# A minibinder for MsrB, variant by variant

Our target was the peptide methionine sulfoxide reductase MsrB: MAVQKITRTEEEWRRLLTPEQYRILREHGTEPAFTGAYWNHKEPGIYRCAGCGLPLFSSEAKYDSGTGWPSFYAPIDPTHVETSDDYSLGMHRIEVHCAACGGHLGHVFPDGPPPTGLRYCINSAALVFEPADQAP

We started from this minibinder: DDEYYTEEEERQALALEYTMQLVKPFDDPKVFRRLRRVARRRYSRSFIRKRARYYLRKARRAKTKSEKRYFTKAYRVLRRILR

This is the structural model for those sequences.
């Protein structure tokens, strides 16, 4: 089941997003390790796309990967993220983006824990956290 | 950090750190050989050495075990690339 796509102009995205969010989500940037809001964040709740608000990851799938980026072993719903091949820098990686707005999130690697064996290595700036005690 | 970087050096540091997101796969010899080839073609030895010093300082100043392990590993990977 596909998520409905969202299209906005670059001017609209620049108005909606901070410069750092724009650089990450729209320009495929990466935040430096250990500088983002969520690499060591442990509160229960949901991580939504900073661009469009689509729920992307649950705290229940969040784990400590020993890296400086927030890491998840699965998305909250597999239809909410999409992937593409990334051959930049001469190495093959799998890029992950929001299924609704196309915002760049990070990369997924096959070195994660059970049950999936996957590590979604995600930029904090691509996410906005919603605490469980604020969810309806 | 303590060191000044030009705009180009900031761009290079980000690109190299981007590649370093593969820290765990660096234990795979094929992944490491590819990384070394790419890094040695794209970055000067002096720049790689500058980044190695940066990661060593970050490791020494790290406030958590996670940060210390990561920066120590990043430092060691760059040292191996310079060999």
């Amino acid at each position: 089941m596909a998520v409905q796509k969202i299209t906005r102009t670059e001017e609209e995205w620049r108005r909606l997003l901070t410069p750092e969010q724009y650089r990450i989500l729209r320009e495929h940037g990466t935040e430096p390790a250990f500088t983002g809001a969520y690499w060591n964040h442990k509160e229960p709740g949901i991580y939504r796309c900073a661009g469009c608000g689509l729920p992307l990851f649950s705290s229940e799938a969040k784990y400590d990967s020993g890296t400086g980026w927030p890491s998840f072993y699965a998305p909250i719903d597999p239809t909410h993220v999409e992937t593409s091949d990334d051959y930049s820098l001469g190495m093959h990686r799998i890029e992950v983006h929001c299924a609704a707005c196309g915002g760049h999130l990070g990369h997924v690697f096959p070195d994660g824990p059970p049950p999936t064996g996957l590590r979604y290595c995600i930029n904090s700036a691509a996410l906005v956290f919603e605490p469980a005690d604020q969810a309806p | 950090d303590d060191e000044y970087y030009t705009e180009e050096e900031e761009r290079q540091a980000l690109a190299l750190e981007y590649t370093m997101q593969l820290v765990k796969p660096f234990d795979d010899p094929k992944v490491f050989r590819r990384l070394r080839r790419v890094a040695r073609r794209r970055y000067s030895r002096s720049f790689i050495r500058k980044r190695a010093r940066y990661y060593l300082r970050k490791a020494r100043r790290a406030k958590t075990k996670s940060e210390k392990r990561y920066f120590t590993k990043a430092y060691r990977v760059l040292r191996r690339i310079l060999r």

Everything said here about structures and binding came from computational predictions, and none of it was measured.

## Variant 1: R42P

Evaluating R42P suggested essentially unchanged binding to the target. This mutation put a proline into the binder's second helix, where we would usually expect it to disturb the backbone. But neither the starting design nor the variant could be placed on MsrB with confidence, so there were no contacts to compare. The starting design remained the current lead.

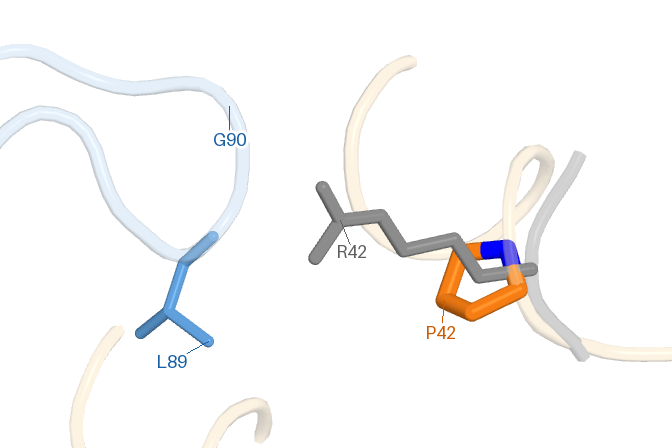
R42P is shown with the old side chain in gray, the new one in orange, and target residues L89 and G90 in blue. Each close-up shows one of several predicted models, with close polar atoms joined by dashes; the text counts only contacts that most of the models share.

## Variant 2: A15E

With A15E applied to the binder, predicted binding went up. We now had a credible model of the complex, in which the new glutamate on helix 1 lay against the target's L89. Why put an acid beside a leucine? Glutamate has two methylene groups beneath its charge, and these may have supplied a surface that alanine was too short to offer. This variant became the current lead.

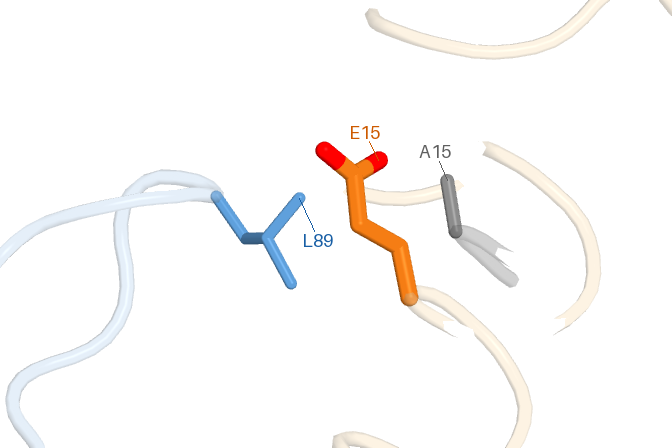
A15E is shown beside the target's L89.

## Variant 3: E15P+F71W

The next change was E15P+F71W, and the predicted outcome was a steep decline in binding. In the current lead, E15 had rested on the target's L89, and F71, on helix 4, on the target's F34. Afterward the binder had no reliable placement. Proline may have distorted helix 1, or tryptophan may have been too large for the aromatic contact; we could not separate the two.

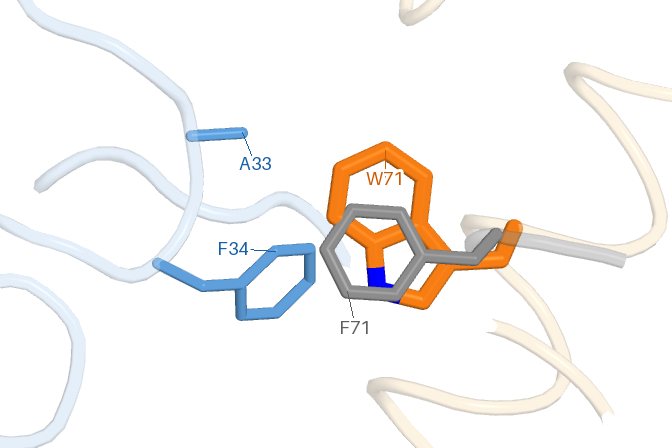
F71W is shown with target residues A33 and F34.

## Variant 4: E15R+Q21E

Once E15R+Q21E was made, binding was expected to be far poorer. Both positions lay on helix 1, where E15 had met the target's L89 and Q21 its W69 and C121. The variant no longer settled into a clear binding mode. One mutation reversed a charge, and the other introduced a charge beside largely nonpolar side chains. Either could have been responsible, and neither was kept.

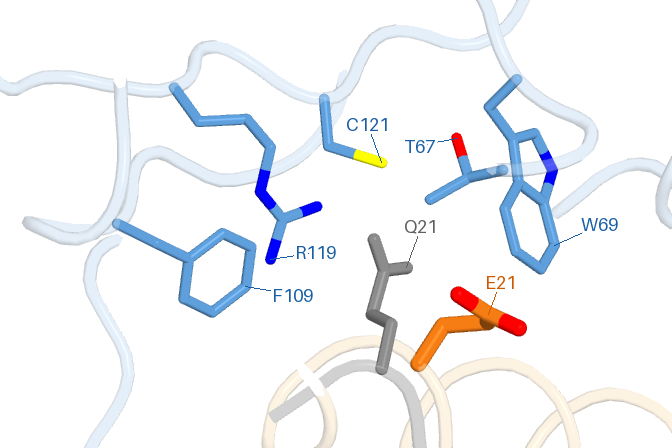
Q21E is shown among the target's T67, W69, F109, R119 and C121.

## Variant 5: V31W

Carrying V31W, the design was predicted to bind about as well as the current lead. The valine, on helix 2, had only grazed the target's M91, whereas tryptophan made fuller contact with it. The binder's K24 also no longer sat near the like charge of the target's R119. Both changes looked helpful, yet they brought no clear benefit, and valine stayed.

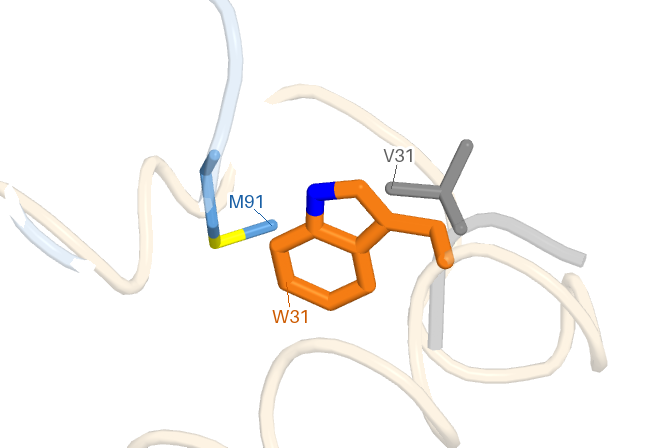
V31W is shown next to the target's M91.

## Variant 6: R42P+E67L

Owing to R42P+E67L, the modelled complex weakened sharply. The binder's R42 had leaned on the target's L89, and its E67, on helix 4, on the target's F34 and W39. With both replaced, the binder's position became uncertain. You might blame E67L, since R42P had made no difference earlier. But that comparison had no well-defined interface to lose, so the proline remained a suspect too. The current lead stood.

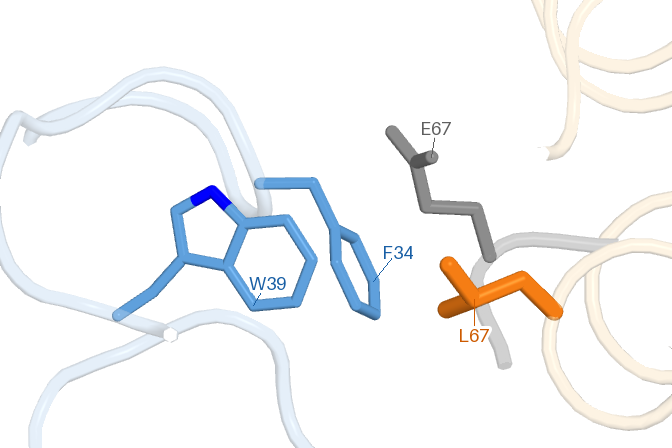
E67L is shown with the target's F34 and W39.

## Variant 7: T19L+K24I

The prediction for T19L+K24I suggested better binding to the target. On helix 1, threonine had touched only the target's L89, while leucine reached both L89 and M91, a good chemical match for that hydrophobic pair. In the following loop, K24 had hydrogen-bonded to the backbone of the target's S65, but had also held a positive charge near its R119. Isoleucine gave up both and made no consistent contact.

Elsewhere, the binder's Y18 gained contact with the target's R93 and a hydrogen bond to its H107. The binder's P25 met the target's T67, while the binder's V38 left the target's L89. Better packing, less repulsion or both may have helped, and the pair went forward in the current lead.

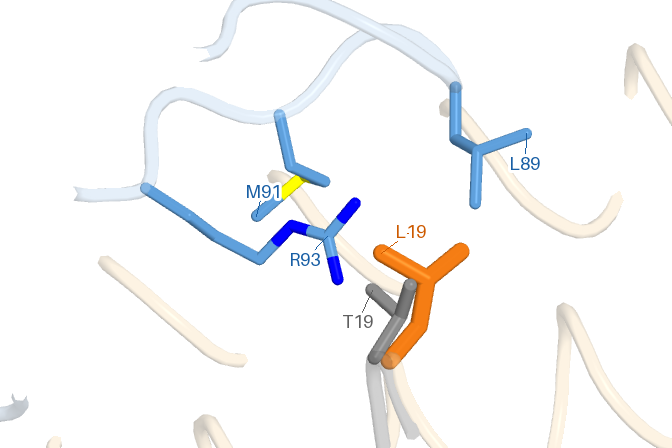
T19L is shown with target residues L89, M91 and R93.

## Variant 8: L35K+R42Y

When L35K+R42Y was applied, computed binding went down a long way. Locally, these helix 2 mutations looked harmless: lysine made more contact with the target's M91 than leucine had, and tyrosine lay on the target's L89 as arginine had. The losses appeared on helix 1, where E15 and L19 both came off the target's L89 and Q21 lost its backbone hydrogen bond to the target's R119. Perhaps the pair altered how the helices sat together. It was set aside.

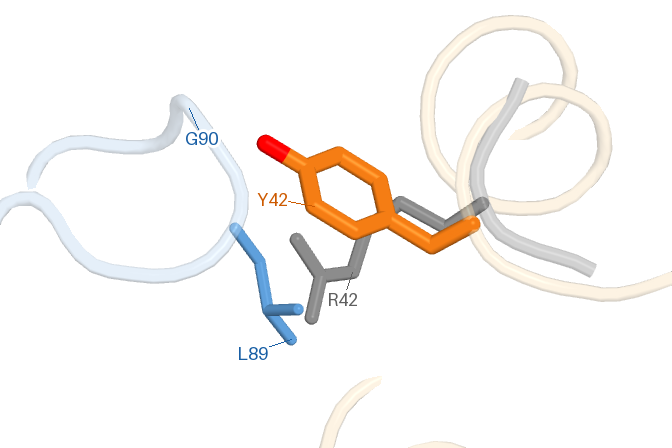
R42Y is shown beside the target's L89 and G90.

## Variant 9: Y18E+R34E

The binder then received Y18E+R34E, and the outcome was a large improvement in predicted binding. On helix 1, Y18 had contacted the target's T30, W69, R93 and H107, hydrogen-bonding to the last. Glutamate gave up W69 and H107, but lay against the target's T30, L89 and R93, with a hydrogen bond to T30 and a salt bridge to R93. On helix 2, R34E lost a hydrogen bond to the backbone of the target's G90 and kept contact with its M91.

The neighbors adjusted too. The binder's E17 reached the target's P32, Q21 reached its F109, and the backbone of I24 bonded to its R119, although P25 left its T67. A smaller, charge-matched side chain at position 18 was an attractive explanation, but neither mutation was tested alone. Both joined the current lead.

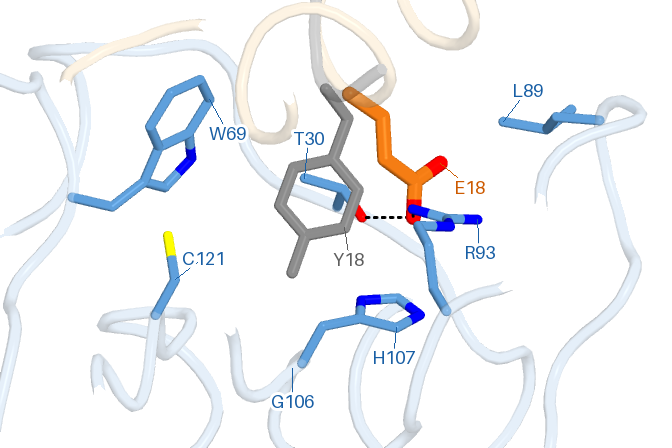
Y18E is shown with target residues including T30, W69, L89, R93 and H107.

## Variant 10: E17Y

With E17Y made, binding was expected to be much poorer. This helix 1 glutamate had contacted the target's P32, A33 and W69, and had hydrogen-bonded to the A33 backbone. Tyrosine still touched A33 and W69 but lost P32 and the hydrogen bond. Along the same helix, L14, E18 and Q21 lost their packing against the target's P32, R93 and C121, respectively. The ring apparently could not stand in for a well-placed hydrogen-bond acceptor, so E17 stayed.

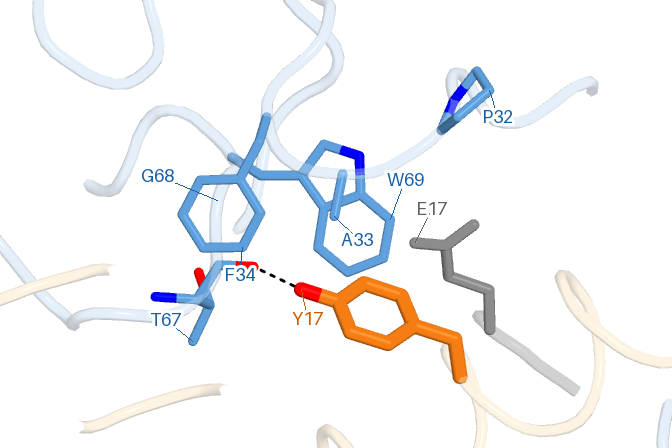
E17Y is shown with target residues including P32, A33, F34 and W69.

## Variant 11: I24K+E67W

Carrying I24K+E67W, the design was modelled as a far weaker binder than the current lead. The restored loop lysine lay against the target's R119, and the backbone hydrogen bond to that residue disappeared. On helix 4, tryptophan kept the target's W39 but lost its F34. The binder's L35 gained contact with the target's M91, while its E17 left the target's P32. Charge repulsion and excess bulk were both plausible causes, and both mutations were dropped.

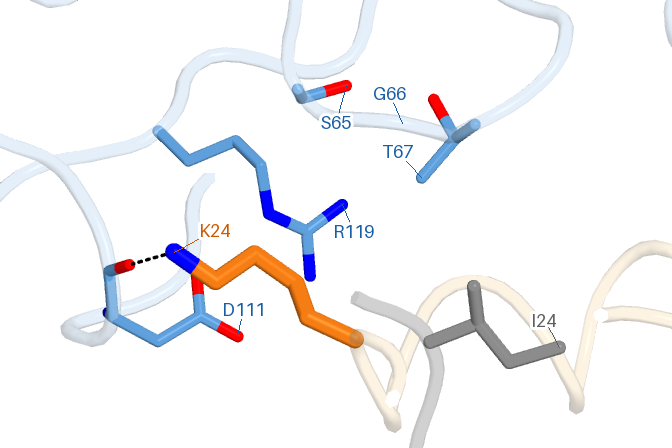
I24K is shown with the target's S65, G66, T67, D111 and R119.

## Variant 12: E17L

As a result of E17L, the predicted complex weakened greatly. Leucine preserved contact with the target's P32 and W69 but lost A33, including the backbone hydrogen bond. The binder's E18, Q21 and Y70 also lost their packing against the target's R93, C121 and W69, respectively. Recall the tyrosine at this position: two quite different side chains had now lost the same hydrogen bond and fared badly, which suggested that the bond mattered. We kept glutamate.

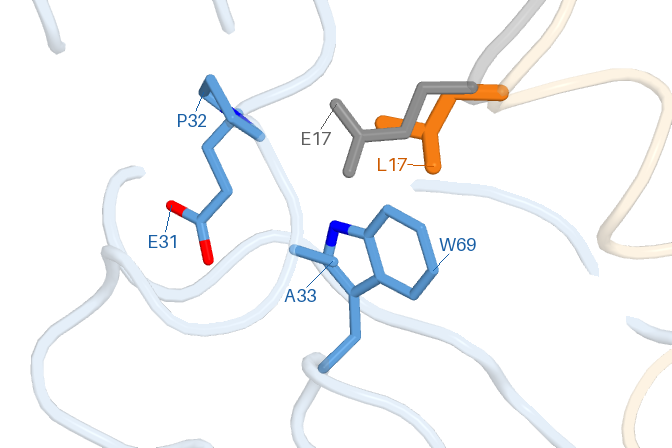
E17L is shown with the target's E31, P32, A33 and W69.

## Variant 13: I24Y+R36K

Modelling I24Y+R36K suggested poorer binding to the target. The loop tyrosine kept the backbone hydrogen bond to the target's R119, added another to the backbone of its G66, and touched G66 and T67. Position 36, on helix 2, made no lasting contact before or after. Meanwhile, the binder's L14 and E17 lost their packing on the target's P32 and A33, respectively. The loop's gains may have come at the expense of helix 1, though an effect of R36K could not be excluded. The current lead was unchanged.

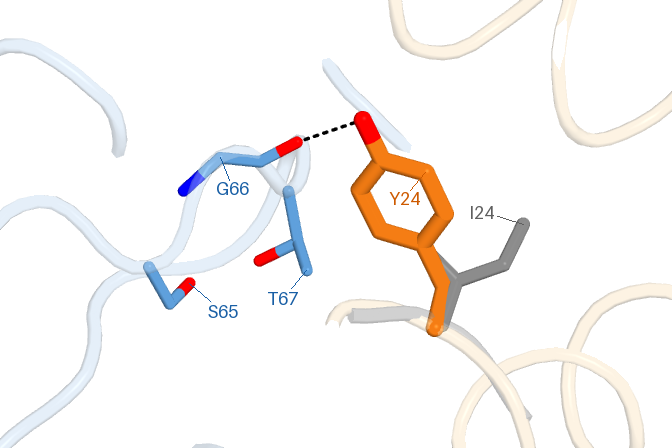
I24Y is shown beside the target's S65, G66 and T67.

## Variant 14: E17Q+Y70F

With E17Q+Y70F applied, predicted binding stayed roughly flat. Glutamine lost the target's P32 but kept A33, W69 and the hydrogen bond to the A33 backbone. That fitted the idea that position 17 needed an acceptor of the right length more than a charge. On helix 4, phenylalanine covered the same target residues as tyrosine, namely A33, F34, T67 and W69, so the hydroxyl seemed dispensable. With no clear gain, the pair was not carried forward.

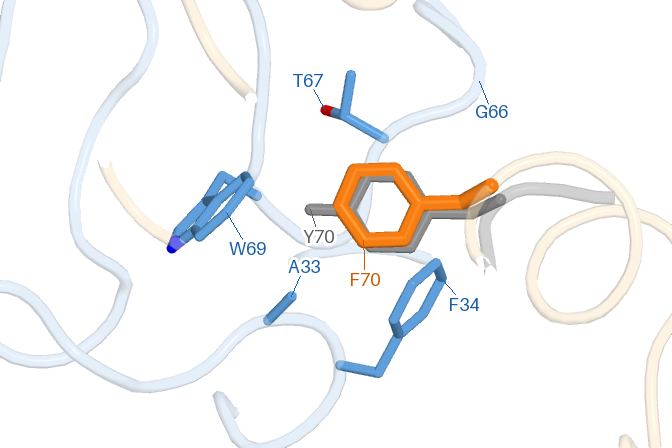
Y70F is shown with the target's A33, F34, G66, T67 and W69.

## Variant 15: Q21V

A single mutation, Q21V, brought a large decline in computed binding. Valine retained the target's W69 and F109 and the backbone hydrogen bond to its R119, but no longer reached C121. The binder's E17 and E18 lost packing on the target's P32 and R93, and its I24 lost the bond to R119, although its P25 regained the target's T67. A short, branched side chain probably filled this site less well, and may have suited helix 1 less well too. Glutamine was retained.

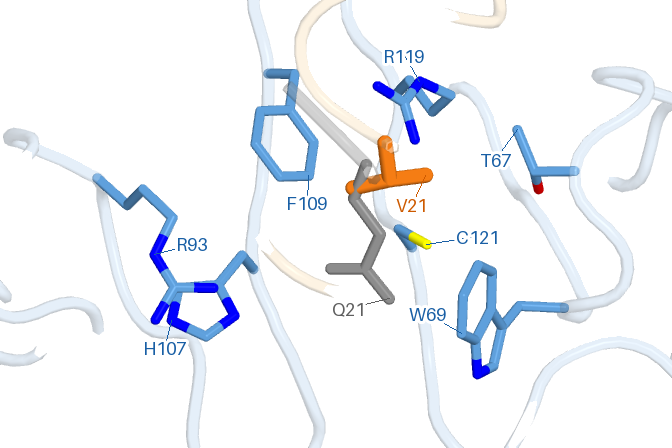
Q21V is shown with target residues including W69, F109, R119 and C121.

## Variant 16: L35Q

When L35Q was made, binding was expected to be far poorer. Both side chains only brushed the target's M91, so the local contacts did not explain this. Farther away, the binder's I24 lost its backbone hydrogen bond to the target's R119, and its P25 picked up the target's T67. Together with the earlier variant containing L35K, this hinted that a hydrophobic residue here supported the binder's own fold. Leucine stayed.

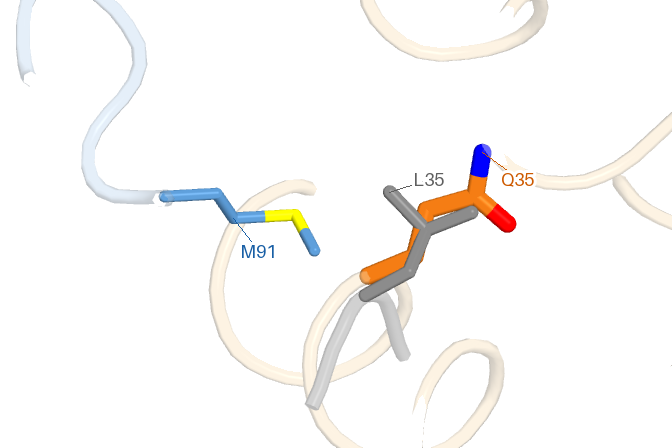
L35Q is shown near the target's M91.

## Variant 17: R42W

Carrying R42W, the design was predicted to bind more weakly than the current lead. Arginine had rested against the target's L89, whereas tryptophan only skimmed L89 and G90. A flexible chain may have fitted this spot on helix 2 more easily than a broad, rigid double ring. The mutation was not kept.

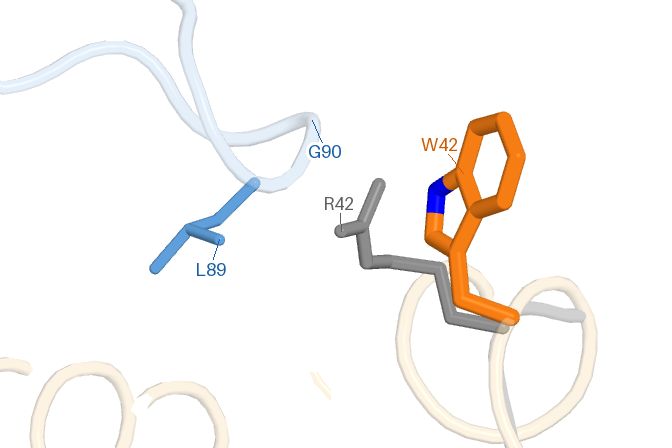
R42W is shown with the target's L89 and G90.

## What the predictions favored

The best design overall was variant 9, which carried A15E+Y18E+T19L+K24I+R34E. It had a confidently modelled interface and far better predicted binding than the start.

Its sequence was: DDEYYTEEEERQALELEELMQLVIPFDDPKVFRELRRVARRRYSRSFIRKRARYYLRKARRAKTKSEKRYFTKAYRVLRRILR

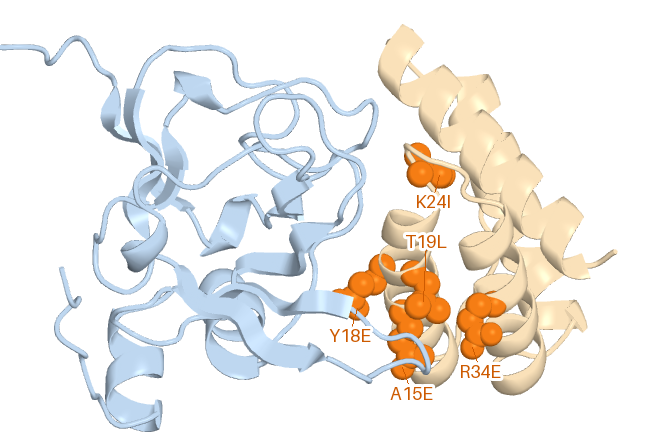
The whole final complex is shown with the target in pale blue, the binder in pale orange, and the side chains that differ from the start as orange spheres.

So what did MsrB want from a binder? Helix 1 carried much of the interface, and there the predictions favored well-placed polar groups: glutamate, or probably glutamine, at 17 to bond to the target's A33 backbone; glutamate at 18, introduced together with R34E, to meet its T30 and R93; and glutamine at 21 to span its W69, F109 and C121.

Around these, they favored side chains with aliphatic surface. The binder's E15, L19, L22, E34, V38 and R42 covered the target's stretch from L89 to M91, and its L14 met the target's P32. On helix 4, E67 lay against the target's F34 and W39, with aromatic rings at 70 and 71 also meeting F34. In the loop, uncharged I24 offered its backbone to the target's R119, while P25 and F26 rested on the target's S65 and D111, respectively.

The predictions argued against losing the hydrogen bond at binder position 17, shortening 21, making 35 polar or placing tryptophan at 42. Less certainly, because the mutations came in pairs, they also disfavored helical prolines, large hydrophobic residues at binder position 67 and a positive charge beside the target's R119. Extra contacts alone were no guarantee of better predicted binding, especially when helix 1 lost some of its own.